Side-chain swaps in a nanobody against a Polyporales DRBM domain

The surface covered here is the edge and face of a beta sheet, along with nearby loops, the amino-terminal tail and a spot on one helix. It belongs to a DRBM domain-containing protein from the fungal order Polyporales, and the sequence may be just one domain of that protein. Every structure and binding outcome below comes from computation, not measurement.

Target sequence: MAFPAAPPGTANSFFDRTGTHRFENPDHGGRKYLPQVNEWSVGTITWVCERSGGFDHLPQWDAYPVWRGEELKQFHASGQSKQRAKEDAAKKMATSGHC

Starting nanobody: QVQLVESGGGSVQAGGSLRLSCAASGNVRSIYLLGWFRQAPGKEREGVAALSKFLDRTYYADSVKGRFTVSLDNAKNTVYLQMNSLKPEDTALYYCAASTPKEISNQLDEKDYNYWGQGTQVTVSA

Co-folded model of the target and the binder:
């Protein structure tokens, strides 16, 4: 399958990729997804992470990846810590079939 | 490269209202968080209100809750600060600020903002 040509002045979308990377599965003794996705991207992900609600002792954090400037809001996740929100967002990205 | 230009400042008596505007231009699609800050003479600059574009949520300093409202007009790339029930303590130079995607634990912390306007003066007389 050929990738579609990018429109003038834009980069190809993450979702235009055919994923080739195999991630370890944390549920089967593998590493967590967040470090694996960070390694796969070689520094091209910025994690948006925002404390968006809750109390200081019971916070709500939201996260999603921005890959090469593309906001991948489809992989948004929430959690009680920024690390948990980022890990769950990374899992969505890792299992999307496009890495 | 984002440019921010504030307007709408002025003088008003206590109890009055003002609406500040901040027009954003340049690479506005990169903006994640928009905020209003203020600095009174002799004081540190402090966060007043912020709006998260992704979550469509607003954040306010305790001192302005219930009196100030931040809003966004995406079509005009303009953020507003509606200030009601103004007090002399609200007298300050008000700045618009914007942040690109990053980790943010406090939306009213100026160190997380990348772009800043020049400021617009609000003066509230007793």

Residues are numbered sequentially along each chain, not by an antibody scheme. Each variant is built on the incumbent, the best design so far, and compared with it. The first incumbent is the starting nanobody, which the modelling cannot place reliably on the target.

Combining p.Ser52Asp in CDR2 with p.Glu103Lys and p.Ser105Leu in CDR3 is predicted to impair binding. Two swaps change charge and one adds hydrophobic bulk, but neither design has a dependable pose to explain the loss.

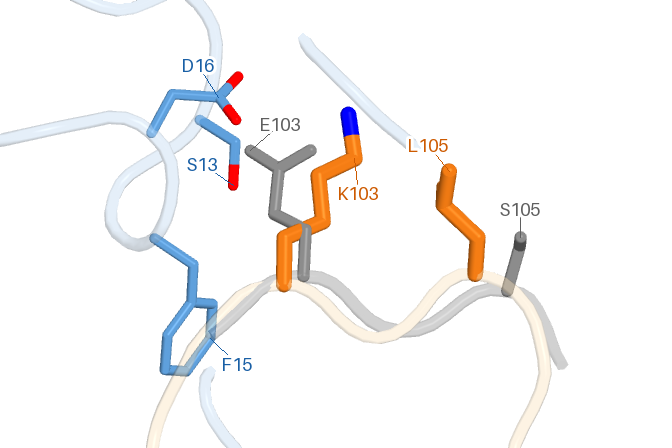
Swaps p.Glu103Lys and p.Ser105Leu near target Ser13, Phe15 and Asp16, with the old binder laid onto the new pose (old side chains gray, new orange, target blue). Each close-up shows one of several predicted models, with close polar atoms joined by dashes; the text follows the consensus of the predictions, so the two can differ.

The CDR3 swap p.Gln107Glu is expected to hurt. It turns a neutral amide into an acid of similar size, and with the placement still uncertain, no contact can be blamed.

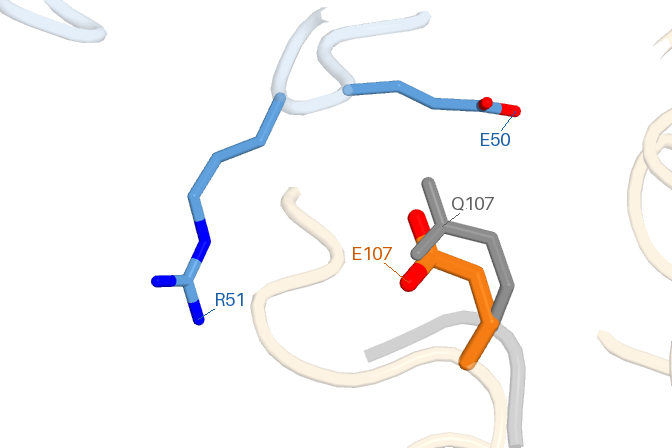
Swap p.Gln107Glu with target Glu50 and Arg51.

A variant with p.Tyr32Lys in CDR1, p.Phe54Ala in CDR2 and p.Ile104His in CDR3 is expected to be a weaker binder. It gives up two aromatic rings and a branched hydrophobe at once, and their effects cannot be separated.

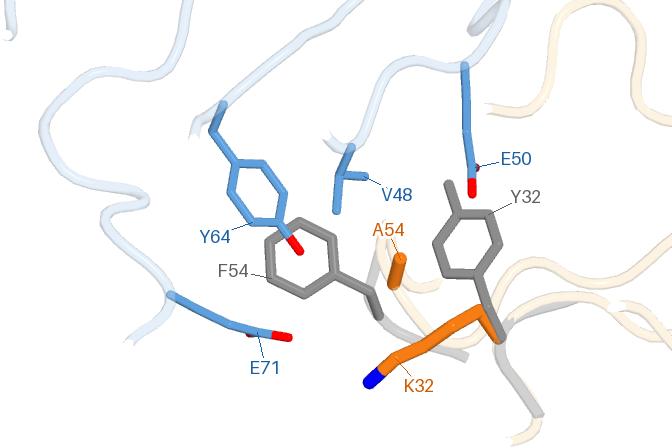
Swaps p.Phe54Ala and p.Tyr32Lys with target Val48, Glu50, Tyr64 and Glu71, the old binder laid onto the new pose.

With p.Leu55Arg in CDR2, predicted binding is essentially unchanged. The added positive charge does not settle the pose, and the starting design stays.

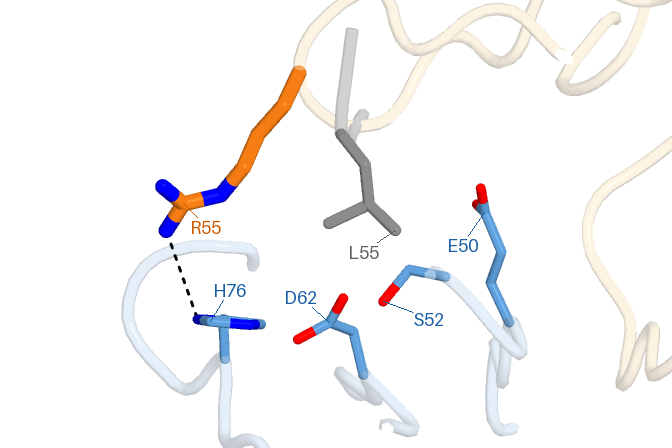
Swap p.Leu55Arg with target Glu50, Ser52, Asp62 and His76.

On its own, p.Ser52Lys is computed to be unfavorable. A long, charged chain replaces a small hydroxyl in CDR2, again without trustworthy contacts to interpret.

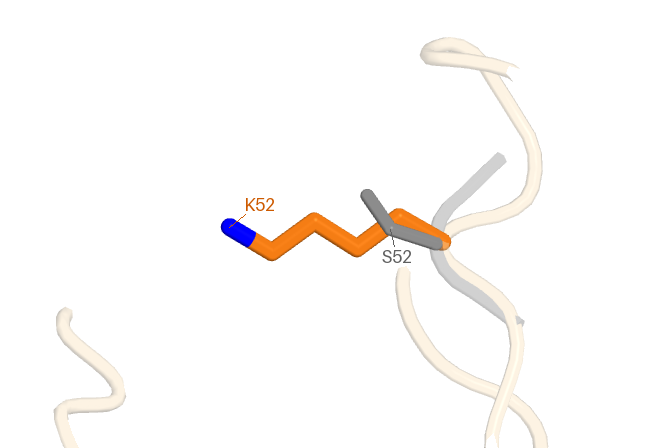
Swap p.Ser52Lys, the old binder laid onto the new pose, with no target residue close enough to draw.

Predicted binding is reduced by p.Phe54Thr. The pose remains unresolved, but this single swap suggests that a small polar residue is a poor substitute for the CDR2 ring.

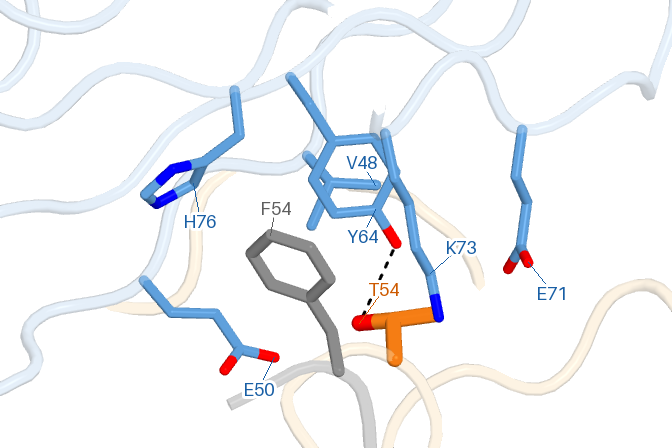
Swap p.Phe54Thr with target Val48, Glu50, Tyr64, Glu71, Lys73 and His76.

The CDR1 swap p.Tyr32Arg is predicted to improve binding, and this variant becomes the incumbent. A credible pose now emerges, with binder Arg32 lying against target Val48 and forming a salt bridge with target Glu71. Arginine plausibly suits the site because its stalk can cover a hydrophobic residue while its tip reaches an acid. The earlier lysine came with two other swaps, so it does not show whether charge alone would suffice.

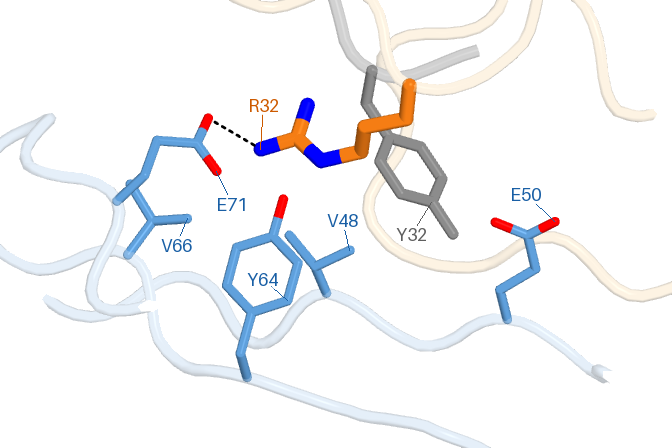
Swap p.Tyr32Arg with target Val48, Glu50, Tyr64, Val66 and Glu71.

Together, p.Tyr59His in CDR2 and p.Ile104His and p.Ser105Leu in CDR3 are predicted to impair binding severely. In the incumbent, Tyr59 and Ser105 only graze the target, whereas Ile104 rests on target Glu50 and makes backbone hydrogen bonds with target Cys49 and Arg51. The variant loses its defined pose. Disturbed strand pairing is a possible cause, though no swap is isolated.

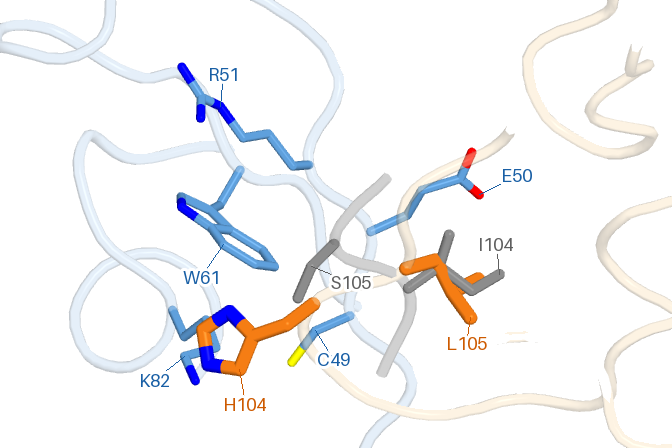
Swaps p.Ile104His and p.Ser105Leu with target Cys49, Glu50, Arg51, Trp61 and Lys82, the variant laid onto the earlier pose.

The p.Phe54Arg variant is expected to be a much weaker binder. Binder Phe54 nestles among target Val48, Glu50, Asp62, Ala63, Tyr64 and His76, and with arginine the placement becomes unreliable. Despite the two acids, this patch seems to call for a flat, nonpolar ring.

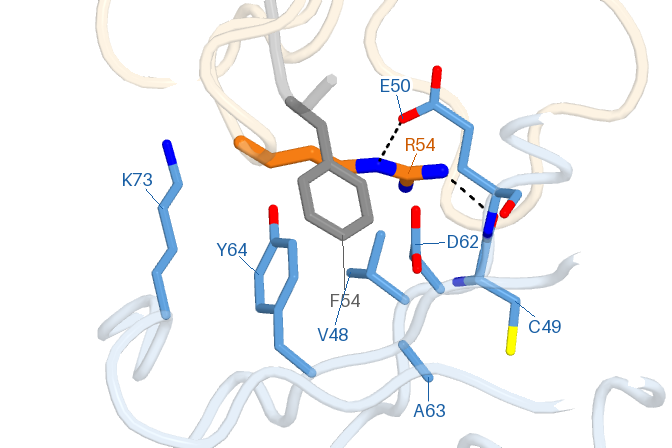
Swap p.Phe54Arg with target Val48, Cys49, Glu50, Asp62, Ala63, Tyr64 and Lys73.

Predicted binding falls sharply with p.Arg32His in CDR1 plus p.Ser52Lys and p.Arg57Gln in CDR2. These remove the side chains that bridge to target Glu71, hydrogen-bond to target Glu50 and hydrogen-bond to the backbone of target Ser52, respectively. No dependable pose survives, and any of the three could contribute.

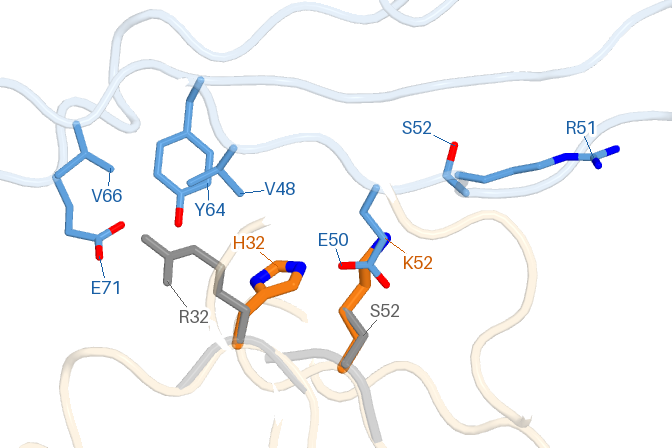
Swaps p.Arg32His and p.Ser52Lys with target Val48, Glu50, Arg51, Ser52, Tyr64, Val66 and Glu71, the variant laid onto the earlier pose.

The swap p.Ser52Asn is computed to be strongly unfavorable. Binder Ser52 hydrogen-bonds to target Glu50, and although asparagine can also donate a hydrogen bond, the pose is lost. Since every variant with aspartate or lysine here also fares worse, the site probably needs serine's small size as well as its hydroxyl.

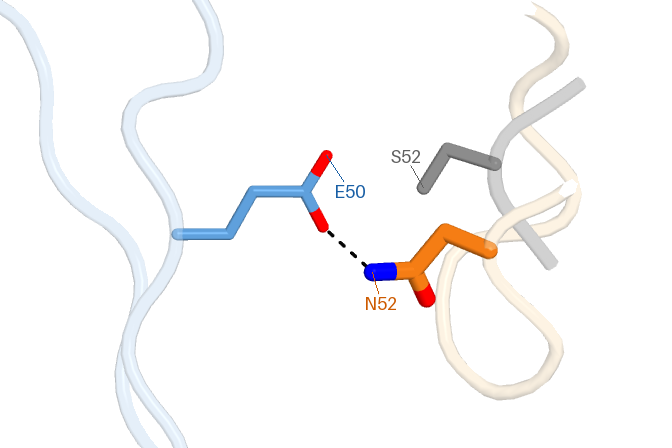
Swap p.Ser52Asn with target Glu50.

Next, p.Phe54Leu is expected to hurt badly. Leucine keeps the hydrophobic character, yet the fit around target Val48 and Tyr64 gives way to an uncertain placement. Together with the threonine and arginine results, this points to the breadth and shape of the aromatic ring.

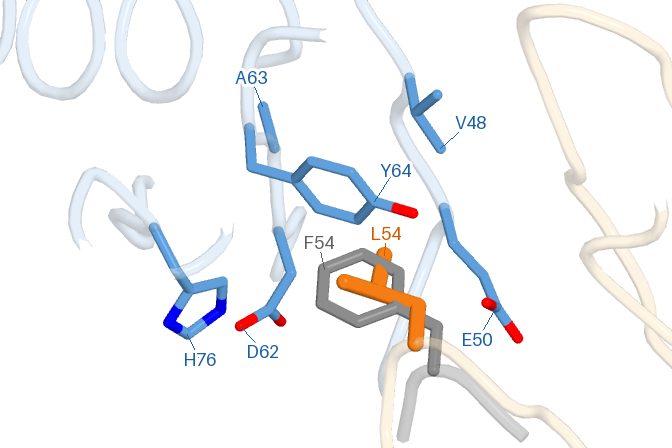
Swap p.Phe54Leu with target Val48, Glu50, Asp62, Ala63, Tyr64 and His76.

With p.Lys53Leu in CDR2 and p.Lys102Tyr and p.Ser105Arg in CDR3, predicted binding is greatly improved, and all three pass into the new incumbent. Binder Lys53 has no consistent partner, but Leu53 meets Ala2 and Phe3 of the target's tail, and binder Asn77 also gains contact with Phe3. Tyr102 keeps the lysine's contact with target Thr46 and its backbone bond to target Cys49, and adds target Val48. Arg105 replaces a serine that brushes target Arg51 and Trp61, and sits near the like charge of target Lys82. The added nonpolar contact may explain the gain, but the credit belongs to the set.

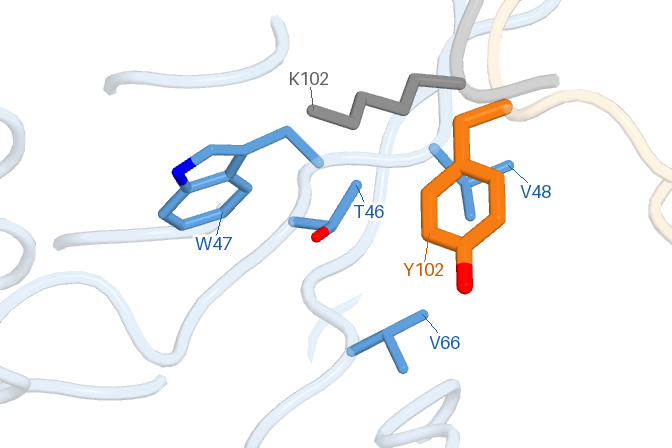
Swap p.Lys102Tyr with target Thr46, Trp47, Val48 and Val66.

The CDR3 swap p.Tyr102Leu is predicted to impair binding. The backbone bond to target Cys49 persists, but the side-chain contacts with target Thr46 and Val48 disappear. Leucine apparently lacks the reach to cover this stretch of strand.

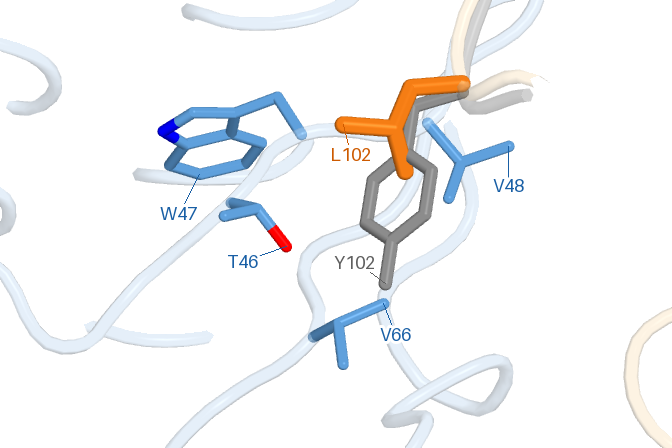
Swap p.Tyr102Leu with target Thr46, Trp47, Val48 and Val66.

A variant carrying p.Leu53Lys, p.Tyr102Leu and p.Gln107Glu is expected to be a far weaker binder. Binder Lys53 leaves target Ala2 and Phe3 and only skims target Lys73, while Leu102 again keeps just its backbone bond. Binder Gln107 hydrogen-bonds to target Glu50 and the backbone of target Arg51, whereas Glu107 loses both bonds and puts one acid beside another. The drop exceeds that of p.Tyr102Leu alone, implicating one or both of the other swaps.

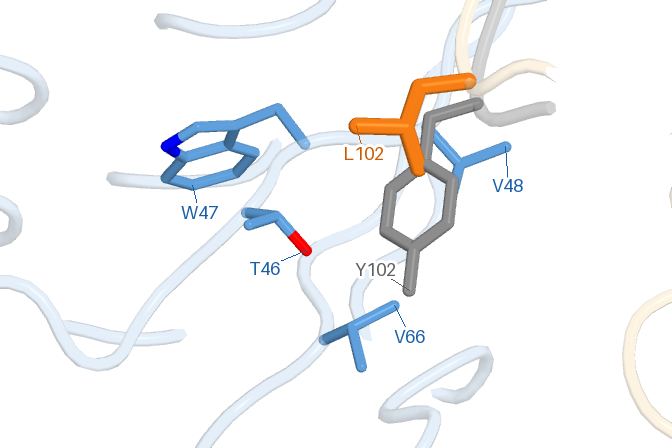
Swap p.Tyr102Leu in the combined variant, with target Thr46, Trp47, Val48 and Val66.

In CDR2, p.Leu55His is computed to be unfavorable. Binder Leu55 lies across target Glu50, Ser52 and Asp62, while histidine touches only Asp62, to which it hydrogen-bonds. The new bond seems not to repay the lost coverage. Arginine's neutral result here, on a design without a settled pose, leaves open whether other long side chains could serve.

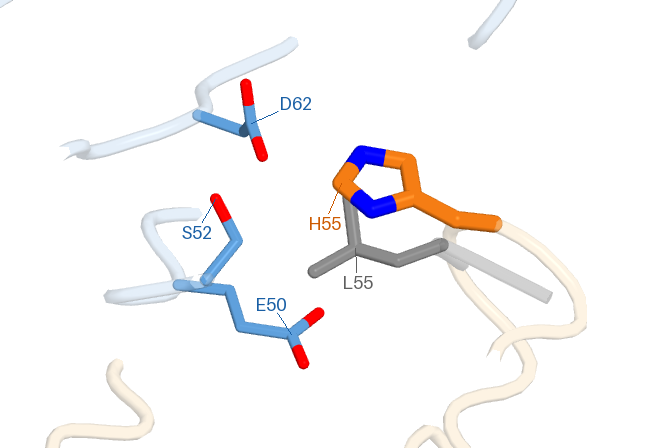
Swap p.Leu55His with target Glu50, Ser52 and Asp62.

The CDR3 swap p.Pro101Gly is expected to help, and the variant takes over as incumbent. Neither residue makes lasting contact with the target, so contacts do not explain the gain. Glycine's freer backbone might let the adjoining residues settle against the target strand.

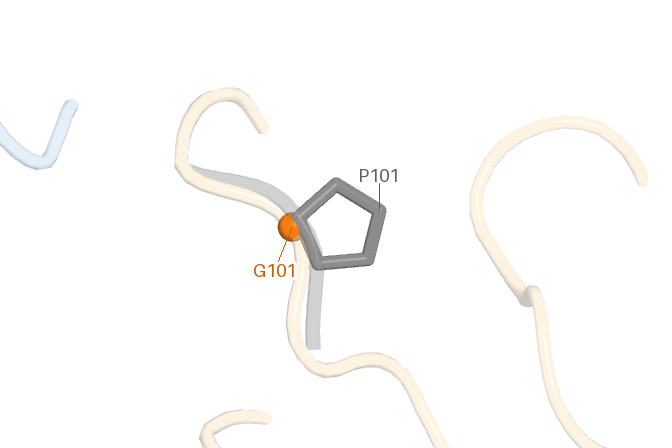
Swap p.Pro101Gly, with no target residue close enough to draw.

This is the best design overall, carrying p.Tyr32Arg, p.Lys53Leu, p.Pro101Gly, p.Lys102Tyr and p.Ser105Arg. It has a confidently modelled interface and is predicted to bind far better than the start.

Final nanobody: QVQLVESGGGSVQAGGSLRLSCAASGNVRSIRLLGWFRQAPGKEREGVAALSLFLDRTYYADSVKGRFTVSLDNAKNTVYLQMNSLKPEDTALYYCAASTGYEIRNQLDEKDYNYWGQGTQVTVSA

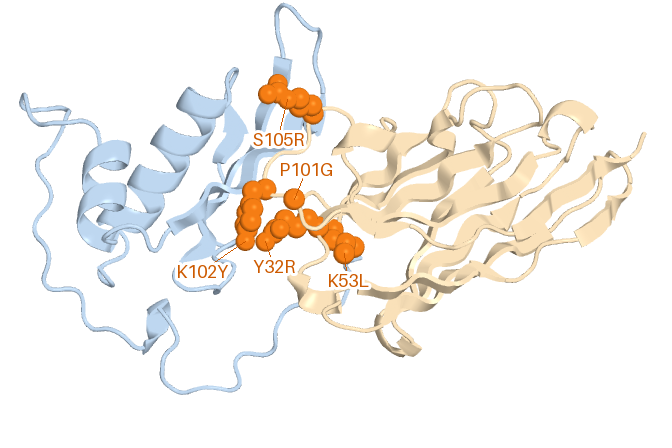
The whole final complex, target pale blue and binder pale orange, with side chains that differ from the start as orange spheres.

The predictions favor a binder that pairs its CDR3 backbone with target Cys49 and Arg51, through positions 102 and 104, and covers the adjoining sheet. They favor phenylalanine at 54 among target Val48, Tyr64 and their neighbors, tyrosine at 102 over target Thr46 and Val48, and arginine at 32 reaching target Glu71. Around target Glu50, they prefer neutral hydrogen-bond donors, serine at 52 and glutamine at 107, with leucine at 55 for coverage. Glycine is preferred to proline at 101.

Other features have less direct support. Binder Leu53 and framework residues Ala24, Leu34, Leu72, Asn74 and Asn77 gather around target Phe3, suggesting that the tail wants nonpolar company. Binder Glu103 forms a salt bridge with target Lys82, while Arg105, near that same lysine, has no demonstrated benefit of its own. The predictions argue against replacing the rings at 54 and 102 with leucine, enlarging position 52, placing an acid at 107, or trading broad contact at 55 for a hydrogen bond.